# Design review: a minibinder against a DUF6705 domain-containing protein

The starting design was a 69-residue minibinder with two helices and three strands, set against a DUF6705 domain-containing protein from Sinomicrobium sp. N-1-3-6.

Target sequence, possibly one domain of the protein: MRSVKTIWKKSGVFVVLAMCSGLVHAQTPPQPGDNILDPESDKFIGEWRWVNGQDTLEISLKKGNIADPFGVGYRLDVLIGFHRYKKGNTVIESSYANISTDAADKKWTLLGGSDNDDAMVFSGRLKDISKNKSGNLRMVLNADRTQLTWELSNSEGVRIGEYDWGFTLPKQLTLHKVD

Starting binder: MKEFEKRVKAIFEKYGVPAEKMPVYEEDNGDNDFHVKIIGEEGTYFIENVPSREKALELLDDYLKKFYQ

A model of the two together, with the target as the first chain:
């Protein structure tokens, strides 16, 4: 995903991970053979749930490790995730069928990591399955680590042609840690 | 440089917009679902959910024609 440091000397990669500023942590450029760890992202791992009347959103986050999207030859830690959105007894959309896959399978619908500027923030992307679009996802962990404040937004820029600015999922909500 | 990126840049340059330093990202999801992100000097352009590379190029050309002629 997008809007990390611009790598404008390279082309041909829609940089899902580069669109997540939390995935670029280097004080010096990563080198071939490096493995970029993100232990700060561990606090987001687990199951989280939002309930509002009969509606629910559940997410499951776990650690992954991927080859860099730019072909430099390093690996990096990421968080991958899955979601299930229900209205009443109806599943509106879900990636939970793929919950046991790993990062390389690319079946996840959440991807991100800890924010460069605030380790209590998840910065990443969400795949809106029903609308076949991705959005910027920001989640802020509260001090006692029991809640995530979710903000979903469209990437900033000019849309050429038709574009559905809406999301299937709510744009703002609070998820609670599931024990 | 990929063939699609060359074509995108050629369209910008046809309308007098220097494109040498405009990264072009493409995502082909199959099932006639193609996406483009173009990082320009003044901002980012997106062409999303189009059926083909050709349709994306057509839309880009139409857009630039309106603003640079």
């Amino acid at each position: 995903m997008r809007s990390v440091k611009t790598i404008w000397k390279k082309s041909g990669v829609f940089v899902v991970l580069a669109m997540c500023s939390g995935l670029v942590h280097a004080q010096t450029p990563p080198q071939p053979g490096d493995n970029i760890l993100d232990p700060e992202s561990d606090k987001f791992i687990g199951e989280w749930r939002w309930v509002n009347g009969q509606d629910t959103l559940e997410i499951s986050l776990k650690k992954g490790n991927i080859a860099d999207p730019f072909g430099v030859g390093y690996r990096l830690d990421v968080l991958i995730g899955f979601h299930r959105y229900k209205k009443g007894n109806t599943v509106i959309e879900s990636s939970y069928a793929n919950i046991s896959t790993d990062a390389a399978d690319k079946k996840w619908t959440l991807l991100g990591g800890s924010d460069n500027d605030d380790a209590m923030v998840f910065s990443g992307r969400l795949k809106d399955i029903s609308k076949n679009k991705s959005g910027n996802l920001r989640m802020v962990l509260n001090a006692d680590r029991t809640q995530l404040t979710w903000e979903l937004s469209n990437s900033e820029g000019v849309r050429i042609g038709e574009y559905d600015w809406g999301f299937t999922l709510p744009k703002q909500l609070t998820l609670h840690k599931v024990d | 440089m990929k063939e699609f990126e060359k074509r995108v840049k050629a369209i910008f340059e046809k309308y007098g917009v220097p494109a040498e330093k405009m990264p072009v990202y493409e995502e082909d999801n199959g099932d006639n679902d193609f996406h483009v992100k173009i990082i320009g000097e003044e901002g980012t352009y997106f062409i999303e959910n189009v059926p083909s590379r050709e349709k994306a190029l057509e839309l880009l050309d139409d857009y630039l024609k309106k603003f640079y002629q």

All structures and changes in binding described here were computed, and none was checked by experiment.

The binder's third strand lay along the target, with binder T44 and F46 making backbone-to-backbone hydrogen bonds to target V158, and F46 also to target I160. Binder Y45, I47 and Y63 gathered around this nonpolar pair, while F46 rested against target S155, G157 and R159. Binder E48 formed a salt bridge with target R159, binder D33 and N49 hydrogen-bonded to target N132, and binder E27 and K37 leaned on target F14.

Every mutation was in the binder, and each variant was made from, and compared with, the best design so far.

## Variant 1

The mutations were D to S at position 33, K to L at position 37, I to S at position 47 and E to D at position 48. The old residues had contacted, in order, target N132, F14, I160, and both R159 and Y163.

The variant scored far below the starting design and could not be placed reliably on the target. Shortening several contact residues at once may have left them out of reach, but no single mutation could be blamed.

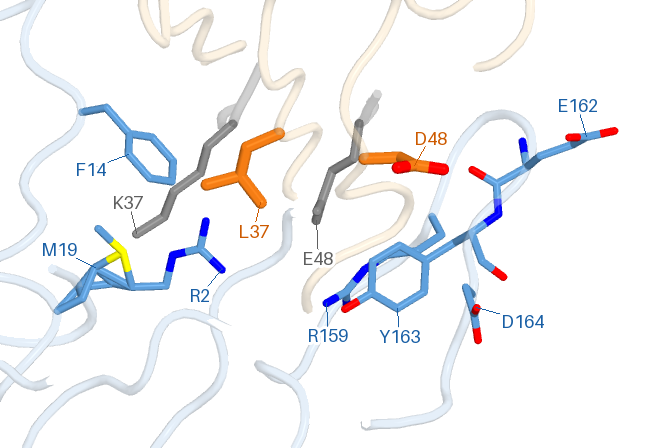
Binder K to L at position 37 and E to D at position 48, overlaid on the earlier pose near target F14, R159 and Y163, with old side chains gray, new ones orange and target residues blue. These views use one predicted model apiece and draw its polar contacts as dashes; only those that persist from model to model count as bonds in the text.

## Variant 2

The first strand took Y to F at position 25 and E to A at position 26, and the second helix took L to H at position 60 and Y to I at position 63. Y25 had no consistent contact, E26 grazed target F14, L60 grazed target I160, and Y63 lay against target V158 and I160.

This set scored far below the start, with no dependable binding pose. A disturbed nonpolar cover over target V158 and I160 was one possible cause.

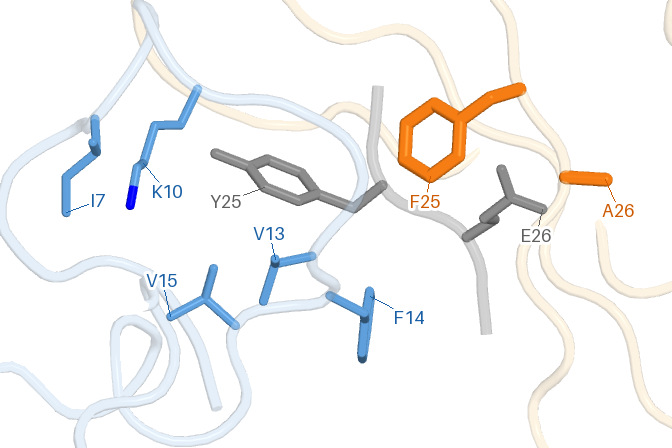
Binder Y to F at position 25 and E to A at position 26, overlaid on the earlier pose near target V13 and F14.

## Variant 3

This variant combined E to N at position 5, K to F at position 21, K to V at position 37 and I to T at position 47. Only K37 and I47 had regular target partners, F14 and I160 respectively.

It scored far below the start, and its placement was uncertain. Threonine is smaller and more polar than isoleucine and may have suited target I160 poorly, though the other mutations could equally have mattered.

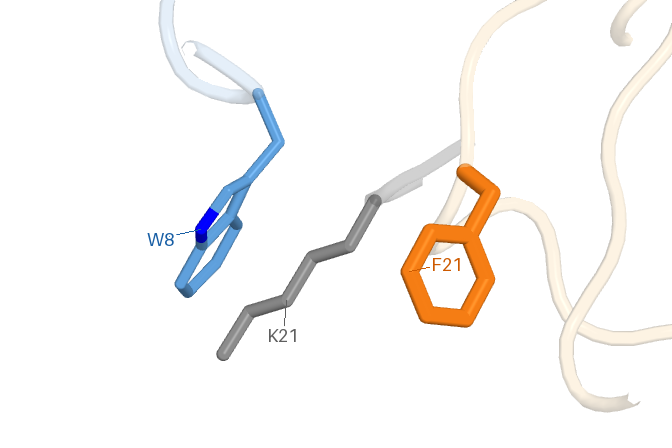
Binder K to F at position 21, overlaid on the earlier pose near target W8.

## Variant 4

K to E at position 21 and Y to F at position 25 altered residues without stable contacts. They came with K to F at position 37, which had met target F14, and E to I at position 48, which had met target R159 and Y163.

Together they scored far below the start. With no trustworthy pose, there were no contacts to explain the drop.

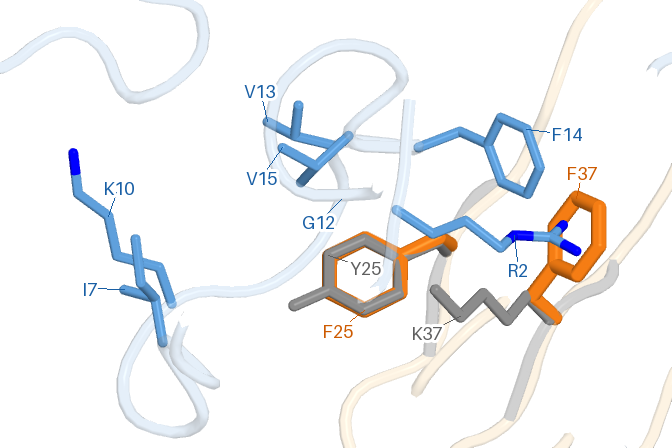
Binder Y to F at position 25 and K to F at position 37, overlaid on the earlier pose near target V13 and F14.

## Variant 5

Here the mutations were K to I at position 21, P to W at position 23, E to V at position 27 and Y to L at position 45. K21 and P23 had no lasting contacts, E27 touched target F14, and Y45 covered target V158 and I160.

The result scored far below the start and gave no clear pose. Leucine lacks tyrosine's broad ring, so poorer packing at position 45 was plausible, but it was not tested alone.

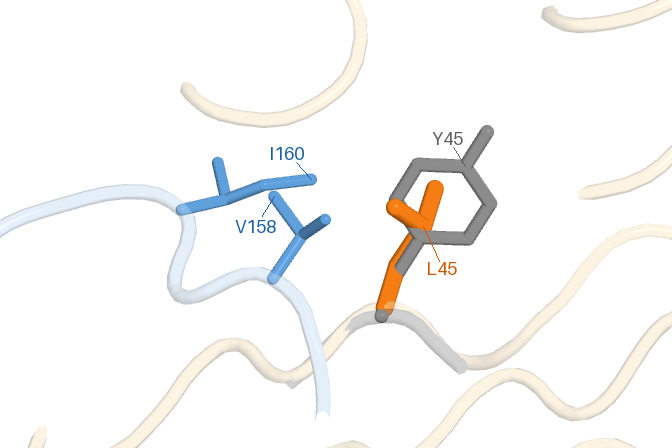
Binder Y to L at position 45, overlaid on the earlier pose near target V158 and I160.

## Variant 6

T to A at position 44 was paired with L to Y at position 60. The backbone of T44 had bonded to that of target V158, and L60 had just reached target I160.

The pair scored far below the start, leaving the pose unresolved. Alanine can make the same backbone bond, so its lower preference for strands, or crowding by the larger tyrosine, seemed a likelier explanation.

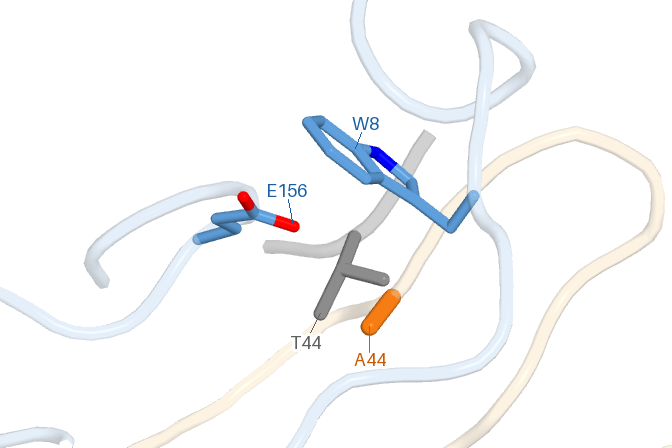
Binder T to A at position 44, with target W8 and E156.

## Variant 7

The variant carried K to G at position 37, I to V at position 47, E to V at position 48 and Y to F at position 63. On the target, these sites had respectively touched F14; I160; R159 and Y163; and V158 and I160.

It scored far below the start, without a credible placement. Glycine may have loosened the second strand while the other mutations trimmed contact side chains, but their effects could not be separated.

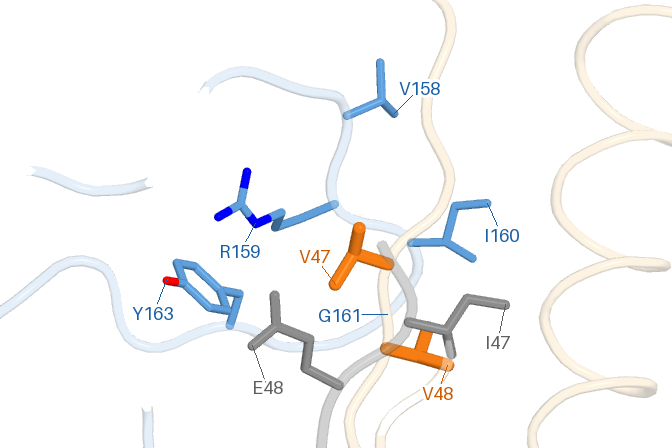
Binder I to V at position 47 and E to V at position 48, overlaid on the earlier pose near target R159, I160 and Y163.

## Variant 8

The sole mutation was N to Q at position 49, a loop residue that had hydrogen-bonded to the backbone of target N132.

Glutamine scored far below asparagine, and no reliable pose emerged. It offers the same amide on a chain one carbon longer, which suggested that this site was sensitive to reach and geometry.

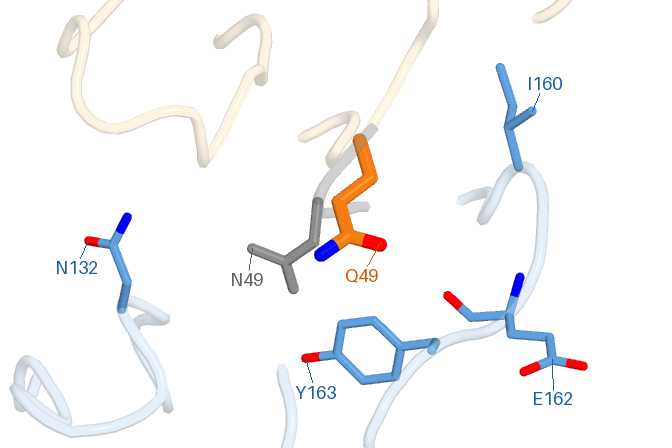
Binder N to Q at position 49, with target N132, I160 and Y163.

## Variant 9

Y to L at position 25 replaced a first-strand residue that had no consistent contact with the target.

The variant scored above the start and became the best design so far. L25 settled against target L17, the pose shifted, and binder E48 lost its salt bridge to target R159. The smaller, nonpolar side chain may have allowed a better overall fit, one that did not need that charge pair.

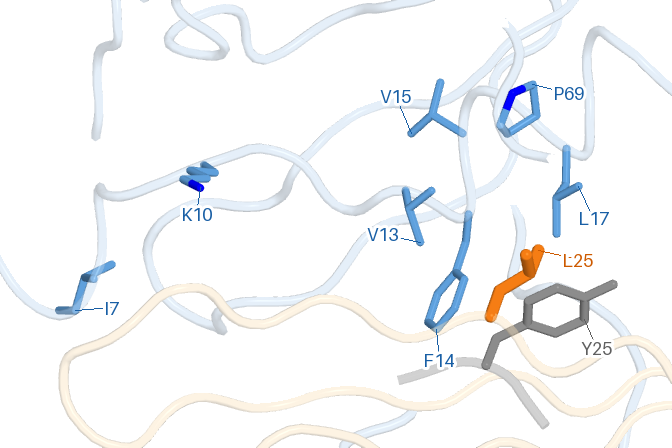
Binder Y to L at position 25, with target F14, L17 and P69.

## Variant 10

With L25 retained, the mutations were P to L at position 23, I to W at position 39, G to L at position 40 and D to E at position 62. None of the old residues had regularly touched the target.

This combination scored above variant 9 and was carried forward whole. L23 and W39 both met target F70, and W39 also rested on target S11 and hydrogen-bonded to its backbone. L40 and E62 found no stable partner. The pose moved again, bringing binder K37 near the like charge of target R125. Added nonpolar packing may have helped, as may replacing proline and glycine within strands, but no mutation was isolated.

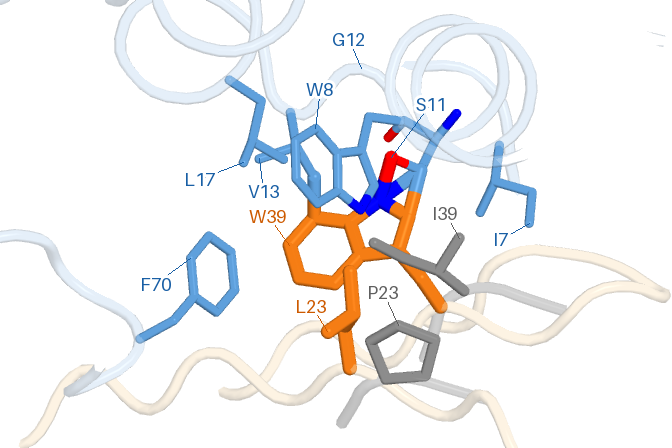
Binder I to W at position 39 and P to L at position 23, with target S11, V13 and F70.

## Variant 11

K to N at position 21, in a loop, came with F to E at position 67, in the second helix. Neither old residue had a persistent target contact.

Scoring above variant 10, this became the best design so far. Neither new residue engaged the target steadily, and binder N49 lost its bond to the backbone of target N132. The contacts did not explain the gain.

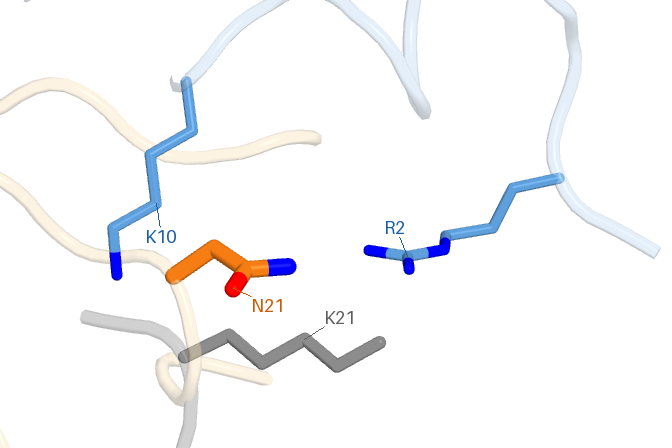
Binder K to N at position 21, with target R2 and K10.

## Variant 12

The mutations were L to V at position 23 and I to V at position 47. By now L23 only brushed target V13 and F70, while I47 still sat against target I160.

The variant scored below variant 11 and was dropped. V47 kept its contact with target I160, whereas V23 had no regular partner. Lost reach at position 23 may have been the cost, although thinner packing at position 47 could have contributed.

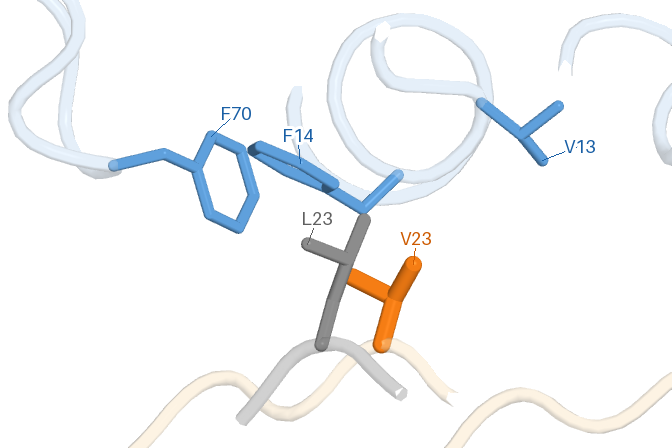
Binder L to V at position 23, with target V13, F14 and F70.

## Variant 13

L to A at position 25 changed a residue that, in the current pose, lightly touched target P69.

Alanine scored below leucine, which stayed. A25 only skimmed target F70. Since leucine had also scored above tyrosine, the site appeared to favor a medium-sized aliphatic side chain, though such faint contacts left the reason uncertain.

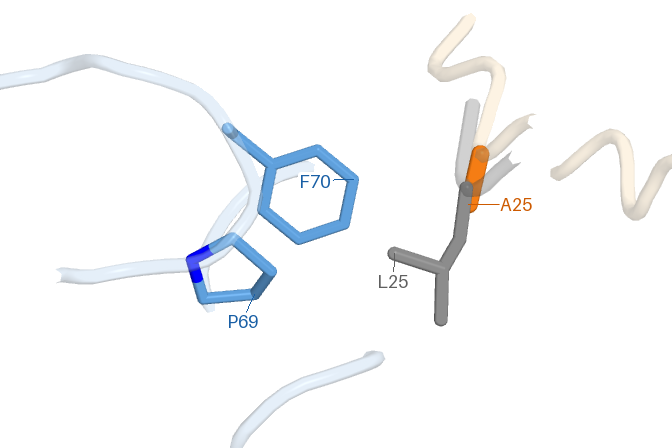
Binder L to A at position 25, with target P69 and F70.

## Variant 14

The second strand took H to L at position 35 and K to M at position 37. H35 had been hydrogen-bonded to target N132, and K37 had been close to the positive target R125.

This variant scored far below variant 11. The pose shifted, and both new residues made only glancing contact with target R125. Any relief of charge repulsion was apparently outweighed, perhaps by the loss of the histidine's hydrogen bond.

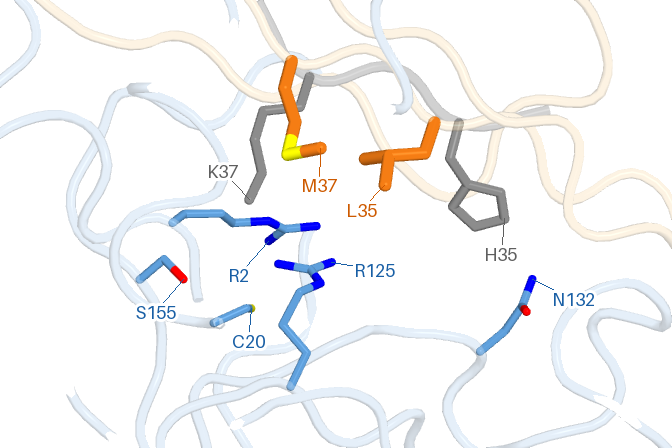
Binder K to M at position 37 and H to L at position 35, with target R125 and N132.

## Variant 15

L to K at position 59 altered a second-helix residue that had grazed target I160.

It scored about level with variant 11 and was not adopted. K59 grazed the same residue, suggesting a peripheral site where lysine's carbon chain could stand in for leucine.

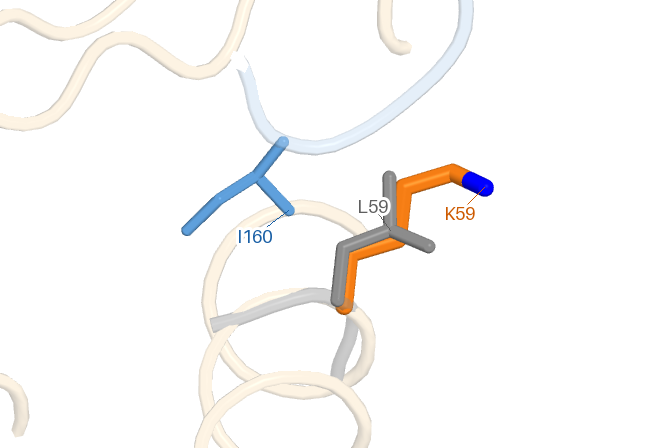
Binder L to K at position 59, with target I160.

## Variant 16

H to L at position 35 was made alone, at the residue that had hydrogen-bonded to target N132.

The variant scored far below variant 11, and L35 held no steady contact. Leucine's side chain cannot hydrogen-bond, so the missing link to target N132 was the likely cause. This mutation could also have accounted for the drop in variant 14, leaving the effect of methionine at position 37 unknown.

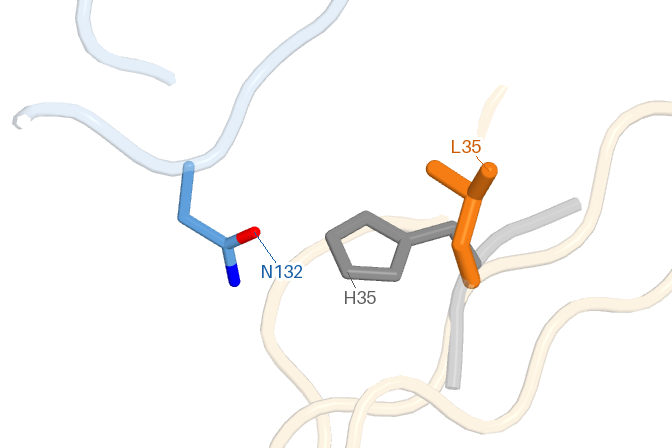
Binder H to L at position 35, with target N132.

## The resulting design

Variant 11 was the best overall and scored far above the start, with a confidently predicted interface. Its new residues were N21, L23, L25, W39, L40, E62 and E67.

Final binder: MKEFEKRVKAIFEKYGVPAENMLVLEEDNGDNDFHVKIWLEEGTYFIENVPSREKALELLDEYLKKEYQ

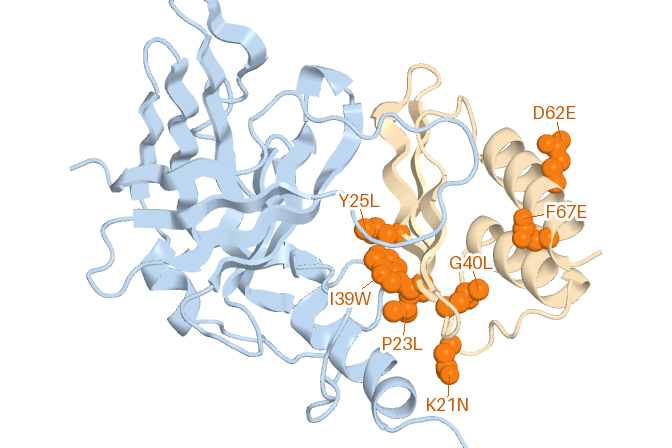
The whole final complex, with the target pale blue, the binder pale orange and side chains that differ from the start as orange spheres.

## What this target wants from a binder

The predictions favored a strand paired with the backbone of target V158 and I160 through binder T44 and F46, with large aromatic or aliphatic side chains at binder Y45, F46, I47 and Y63 covering that stretch. Every variant that trimmed this group scored below its parent, although each also carried other mutations.

They also favored polar side chains around target N132, which hydrogen-bonded to binder D33, H35 and N49 in the final model. Single mutations gave the clearest warnings here: avoid leucine at position 35 and, judging from the starting pose, even glutamine at position 49. Elsewhere, binder E27 formed a salt bridge with target K127, and binder E48 lay against target Y163. Binder K37 remained near target R125, an apparent repulsion whose removal was never tested alone.

At the binder's edge, the predictions preferred leucine at position 25 to tyrosine or alanine, leaned less certainly toward leucine at position 23, and tolerated lysine at position 59. All the predicted gains came from mutating residues that had no stable target contact, while keeping the paired strand and the polar residues around target N132.